# A nanobody against a bacterial CpXC domain: what the CDR2 surface and its neighbours require

## The target and its site

The target is a CpXC domain-containing protein from the Terrabacteria group of bacteria, and the chain shown may be only one domain of it. The binder is a nanobody, a single antibody domain that makes contact mainly through three loops, CDR1 to CDR3. Both the structures and the binding outcomes in this section are computed from models of the two proteins together; none is measured. Residues are numbered sequentially along each chain as shown, not by an antibody scheme.

Target sequence: MGKLRLWVMCKSCGREFDTRMRLDRKSFERGTLAANYHLCPHCGQRLTYRKADYLIQEEQPKSTITPPE

Starting nanobody sequence: QVQLVESGGGLVQAGGSLRLSCAASGSDVSSYSAGWYRQAPGKQRELVAAISSFGRIKYADSVKGRFTLSRDNAKNTVYLQMNSLKPEDTAVYYCNVHDDGDYWGQGTQVTVSS

The site on the target combines a strand carrying Trp7 and Met9, a turn through Cys13 and Gly14, the charged pair Arg15 and Glu16, and a second segment from Ala52 to Gln57. In the starting model, the binder's CDR2 covers most of it. Ser52 rests against Met9, Ser53 hydrogen-bonds to Glu16 through both backbone and side chain, and Phe54 sits among Trp7, Leu55, Ile56 and Gln57. Arg56 reaches the backbone of Ala52, Asp53 and Tyr54, while Lys58 lies along Met9 and Lys11. Elsewhere, the binder's Asp102 in CDR3 forms a salt bridge with Arg15, and the framework residues Tyr37 and Leu47 meet the turn at Cys13 and Gly14.

Each round alters one or two residues of the working design, which changes only when a variant scores above it.

## CDR2 over Met9 and the Ala52 to Leu55 segment

The first round pairs S33D in CDR1 with R56S in CDR2. The double mutant scores far below the starting design, which remains the working design. Ser33 touches the target's Glu16, and Arg56 packs on Met9 and Leu55 while bonding to three backbone positions. The model finds no reliable placement for the variant, so its new contacts cannot be read. Serine is probably too short to replace arginine's reach, and Asp33 would bring a negative charge towards Glu16, but the two effects are not separated.

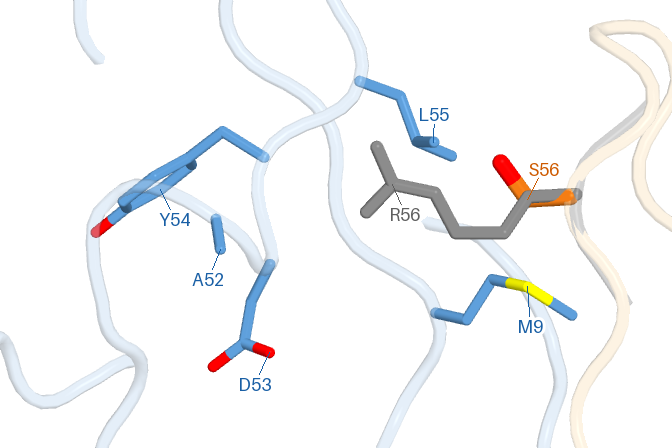
R56S, with the old side chain in gray, the new one in orange and target residues Met9, Ala52, Asp53, Tyr54 and Leu55 in blue; the variant is laid onto the earlier design's pose. Dashes in these pictures mark polar contacts in a single prediction; a bond that most other predictions lack is treated as absent in the text.

The second round joins I51F to S52R, both in CDR2. The pair is predicted to weaken binding greatly, and neither mutation is kept. Ile51 makes only marginal contact with Met9, whereas Ser52 packs directly against it. No trustworthy pose emerges for the variant. Both new side chains are much larger, so crowding is a plausible cause, though either one could be responsible.

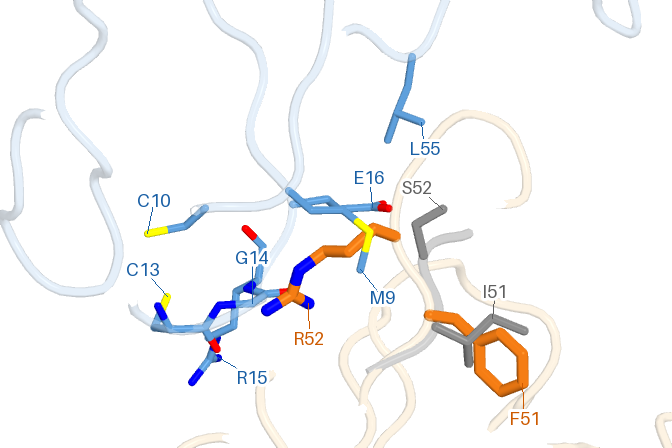
S52R and I51F laid onto the earlier design's pose, with target residues including Met9, Cys13, Arg15, Glu16 and Leu55.

In the third round S52A stands alone. It falls far behind in the prediction, and Ser52 stays. The mutation removes a single hydroxyl group, yet the model no longer settles on a binding arrangement. The lost polarity may matter, but the only contact seen for Ser52 is packing on Met9, which does not account for so large an effect.

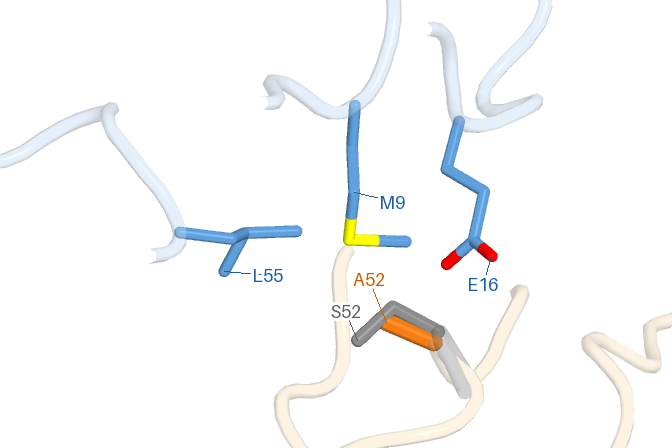
S52A laid onto the earlier design's pose, with target residues Met9, Glu16 and Leu55.

## The neighbourhood of Arg15

The fourth round tests N96R in CDR3. This variant is predicted to bind far more weakly, so Asn96 is retained. Asn96 just grazes the target's Arg15 in the working design. An arginine here would place positive charge beside positive charge, a likely reason for the loss, although the variant has no dependable pose in which to check it.

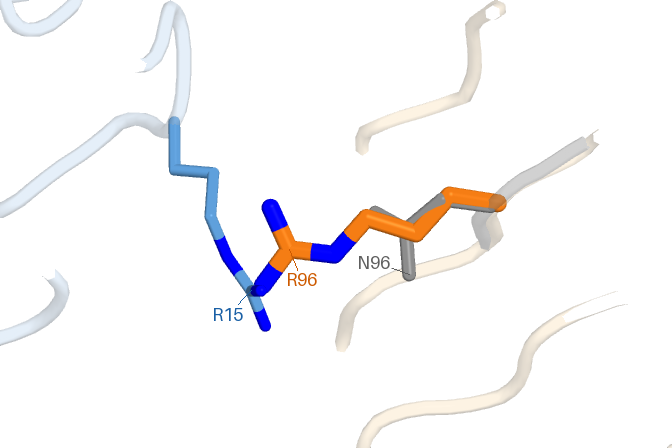
N96R laid onto the earlier design's pose, with target residue Arg15.

The fifth round combines S31G in CDR1 with A50R in CDR2. The pair comes out ahead in the prediction, and both mutations enter the working design. Position 31 has no steady contact with the target before or after. Position 50 changes more: Ala50 only brushes Met9 and Gly14, while Arg50 packs on both and on Arg15. The larger contact surface probably outweighs the like charges of Arg50 and Arg15, but the pair leaves the share of S31G unknown.

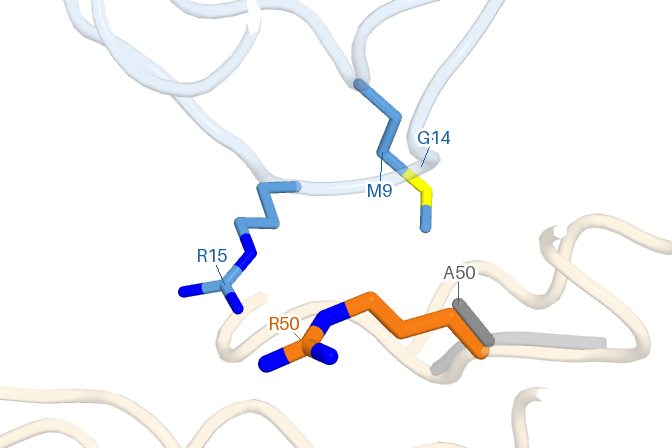
A50R, with target residues Met9, Gly14 and Arg15.

The sixth round brings together S52Y in CDR2 and D102G in CDR3. Binding is predicted to be far weaker, and the working design is unchanged. Ser52 packs on Met9, and Asp102 holds the salt bridge to Arg15. Glycine has no side chain with which to keep that bridge, and tyrosine is far bulkier than serine. Either change could be harmful, and with no firm pose the model does not tell them apart.

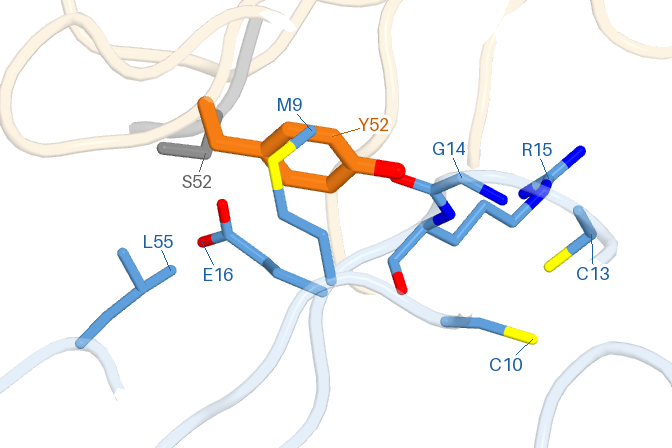
S52Y laid onto the earlier design's pose, with target residues including Met9, Cys13, Gly14, Arg15 and Leu55.

## The aromatic tip and the inner face of CDR2

The seventh round makes one mutation, F54V. It scores far below the working design, and Phe54 is kept. The phenylalanine ring spans the target's Trp7, Leu55, Ile56 and Gln57. Valine is also hydrophobic, but smaller and not aromatic, so it probably fills this surface poorly. The model offers no clear placement for the variant.

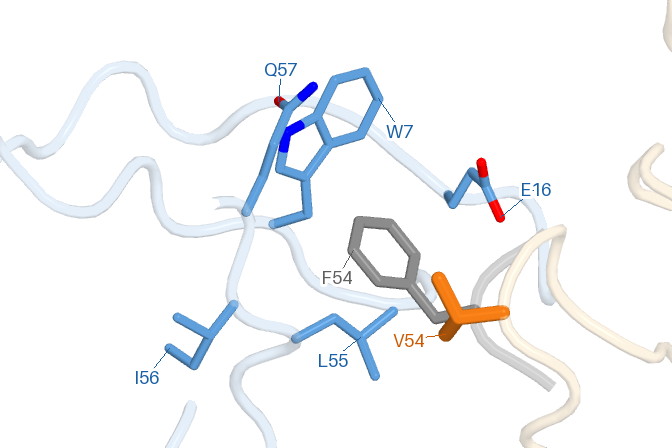
F54V laid onto the earlier design's pose, with target residues Trp7, Glu16, Leu55, Ile56 and Gln57.

The eighth round sets R50L beside K58A. The double mutant is predicted to bind far more weakly, and neither change is carried forward. Arg50 covers Met9, Gly14 and Arg15; Lys58 lies against Met9 and Lys11. Both replacements are shorter, so lost coverage is a reasonable guess. The variant's contacts are unresolved, and the blame cannot be divided.

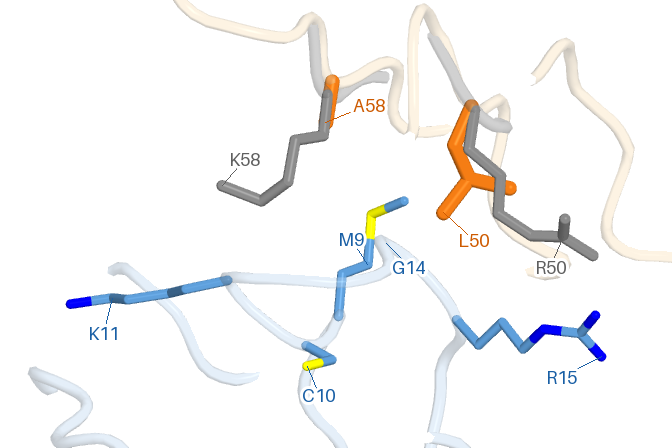
R50L and K58A laid onto the earlier design's pose, with target residues Met9, Cys10, Lys11, Gly14 and Arg15.

## CDR3 and the serine facing Glu16

The ninth round is D99S in CDR3. The variant scores above the working design and replaces it. Neither Asp99 nor Ser99 has a steady contact with the target, so the contacts do not explain the gain.

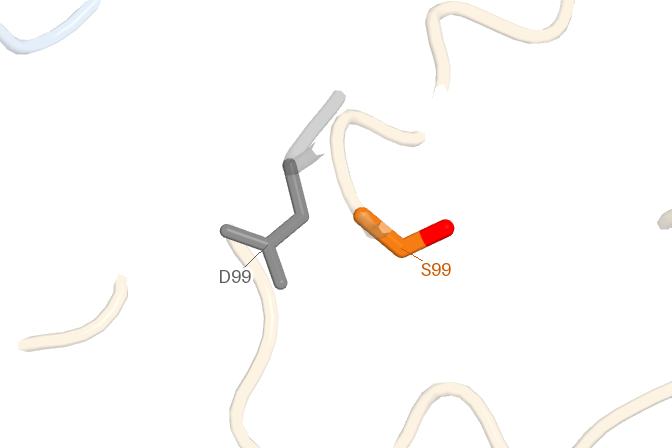
D99S, at a position with no target residue close enough to be drawn.

The tenth round puts S53L in CDR2 together with N96R in CDR3. The prediction places this pair far behind, and both positions revert. Ser53 bonds to Glu16 through its backbone and its side chain; leucine's side chain cannot form such a bond. That may contribute, but N96R also fares very badly by itself in the earlier background, so S53L cannot be judged here. Again, the pose is unresolved.

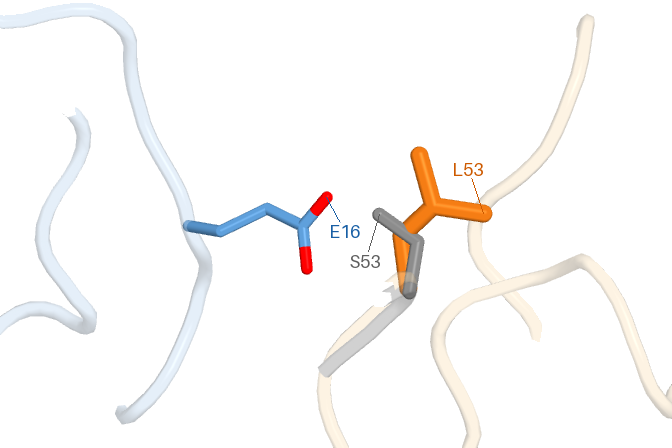
S53L laid onto the earlier design's pose, with target residue Glu16.

The eleventh round changes the same serine alone, as S53K. It is predicted to bind more weakly, though this time the model still shows a readable interface. Ser53 remains in the working design. Lys53 keeps the backbone bond to Glu16, loses the side-chain bond, and packs on Trp7 and Glu16. Nearby, Ser33 gains a hydrogen bond to Glu16 and Ser52 comes to rest against it, while Phe54 loses its contact with Ile56. The longer side chain may disturb the phenylalanine's fit, at a cost the new contacts do not repay.

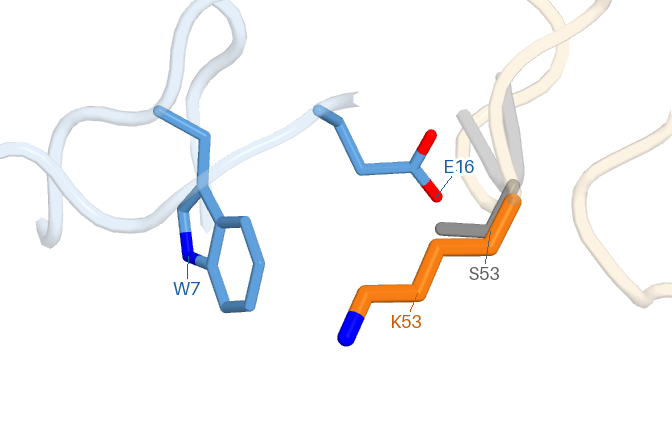
S53K, with target residues Trp7 and Glu16.

The twelfth round couples R50E with F54Y, both in CDR2. The outcome is a far weaker predicted interaction, and the working design keeps Arg50 and Phe54. Arg50 provides packing around Met9, Gly14 and Arg15, and Phe54 fills the patch from Trp7 to Gln57. Tyrosine preserves the ring but adds a polar hydroxyl, which may suit this largely hydrophobic patch less well. Glutamate's charge is opposite to that of Arg15, yet any benefit is not enough to rescue the pair. No sound pose shows which mutation does the damage.

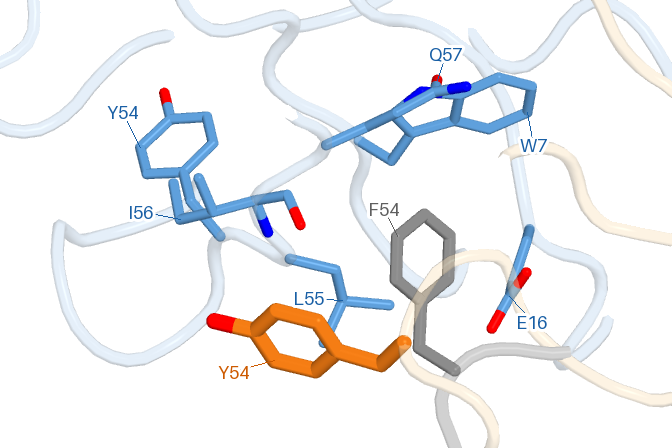
F54Y, with target residues Trp7, Glu16, Tyr54, Leu55, Ile56 and Gln57.

The thirteenth round matches S33D in CDR1 with S53T in CDR2. The pair comes out behind in the prediction, and both serines stay. Thr53 preserves both hydrogen bonds to Glu16 and adds packing on it. Asp33 also packs on Glu16, where Ser33 had only slight contact, but brings a second negative charge close to it. That repulsion is the likelier cause, though the pairing prevents a firm assignment.

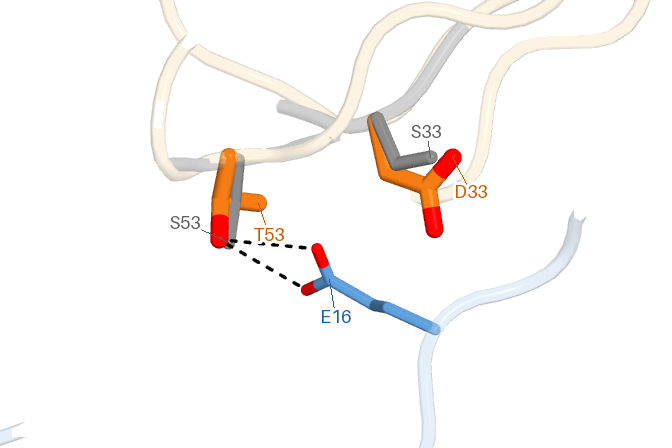
S53T and S33D, with target residue Glu16.

## Met9, Arg15 and the limits of CDR2

The fourteenth round unites K58L in CDR2 with N96Q in CDR3. The double mutant is predicted to bind more tightly, and both mutations join the working design. Leu58 keeps the packing on Met9 and gives up the contact with Lys11. Gln96 still only skims Arg15, but the binder's His98 now packs on Arg15 and hydrogen-bonds to it. Arg56 loses its bond to the backbone of Asp53. A hydrophobic side chain against Met9 and the new histidine contacts plausibly explain the gain, without showing which mutation matters more.

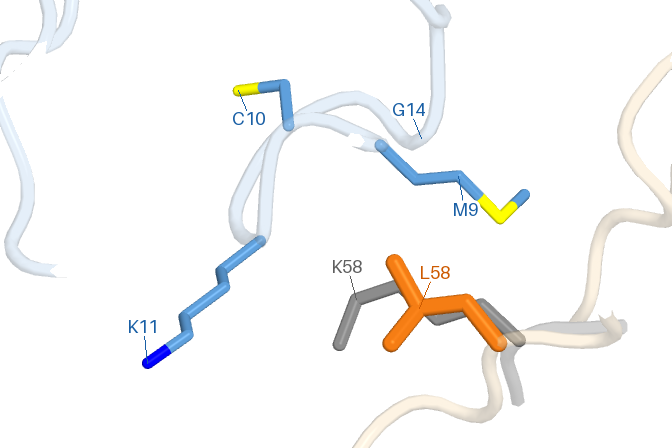
K58L, with target residues Met9, Cys10, Lys11 and Gly14.

The fifteenth round pairs S33L with S53D. It scores far below the working design, which stands. Ser33 makes slight contact with Glu16, and Ser53 holds its two bonds there. Asp53 would set negative charge against negative charge, a probable handicap, but S33L may contribute too, and the model gives no convincing pose.

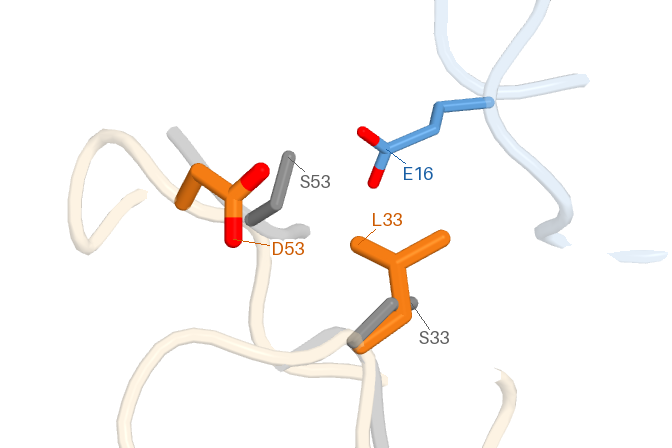
S53D and S33L laid onto the earlier design's pose, with target residue Glu16.

The sixteenth round joins S53V to F54G. Predicted binding is again much weaker, and neither mutation is adopted. Valine cannot supply Ser53's side-chain bond to Glu16, and glycine has no side chain to cover Trp7, Leu55, Ile56 and Gln57. Both losses are plausible causes, but the unsettled model cannot rank them.

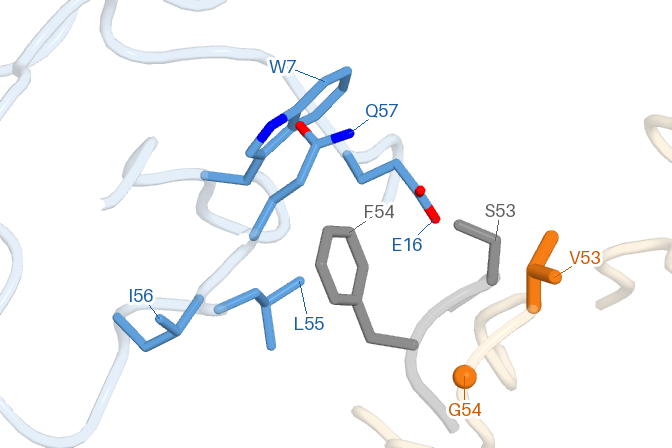
F54G and S53V laid onto the earlier design's pose, with target residues Trp7, Glu16, Leu55, Ile56 and Gln57.

The seventeenth round returns to position 52 with S52F. The variant lands far behind in the prediction, and Ser52 remains. Phenylalanine could in principle meet Met9, but its bulk probably does not fit where serine sits. The binding arrangement is once more undefined.

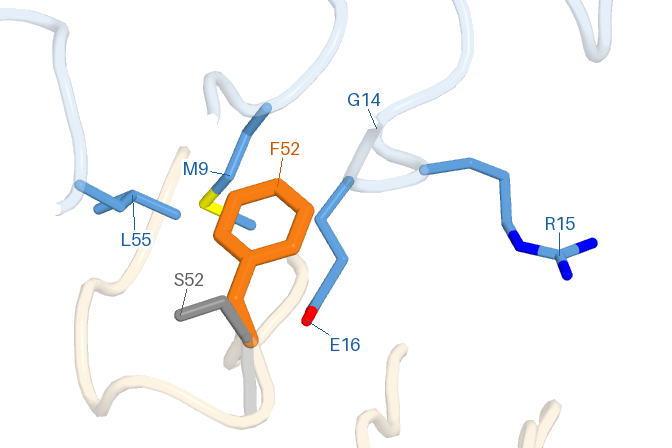
S52F laid onto the earlier design's pose, with target residues Met9, Gly14, Arg15, Glu16 and Leu55.

The rounds end with the design from the fourteenth as the overall best. It carries S31G, A50R, K58L, N96Q and D99S, and scores far above the starting design.

Final nanobody sequence: QVQLVESGGGLVQAGGSLRLSCAASGSDVSGYSAGWYRQAPGKQRELVARISSFGRILYADSVKGRFTLSRDNAKNTVYLQMNSLKPEDTAVYYCQVHSDGDYWGQGTQVTVSS

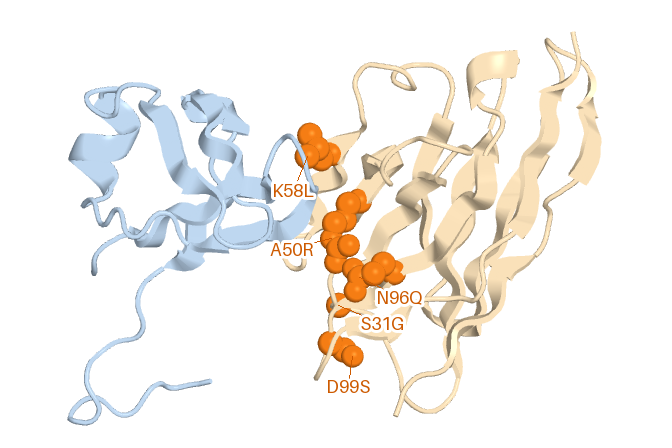
The whole final complex, with the target in pale blue, the binder in pale orange and the side chains that differ from the start shown as orange spheres.

## What this target wants from a binder

The predictions favor a CDR2 that lies closely over Met9 and reaches both Glu16 and the segment from Ala52 to Gln57. Position 52 calls for a small, polar serine: alanine and phenylalanine each fail alone, and arginine and tyrosine fail in pairs. Position 53 also favors serine, which bonds to Glu16; lysine is worse alone, while threonine, leucine, aspartate and valine are tested only in losing pairs. At position 54, phenylalanine suits the patch around Trp7, and valine is a poor substitute; tyrosine and glycine also lose, but in company.

Around these, the evidence is looser. Arginine at position 50 and leucine at position 58 add or keep packing on Met9, each within a winning pair. Arg56 and Asp102 look worth preserving for their backbone bonds and salt bridge, though each is tested only alongside another mutation. Near Arg15, position 96 favors a neutral side chain, asparagine or glutamine, over arginine. Positive charge is not excluded everywhere nearby, since Arg50 is accepted. Near Glu16, added negative charge is best avoided, with the caution that S33D and S53D never appear alone. Finally, the gain from D99S is a reminder that some predicted improvements have no visible cause at the interface.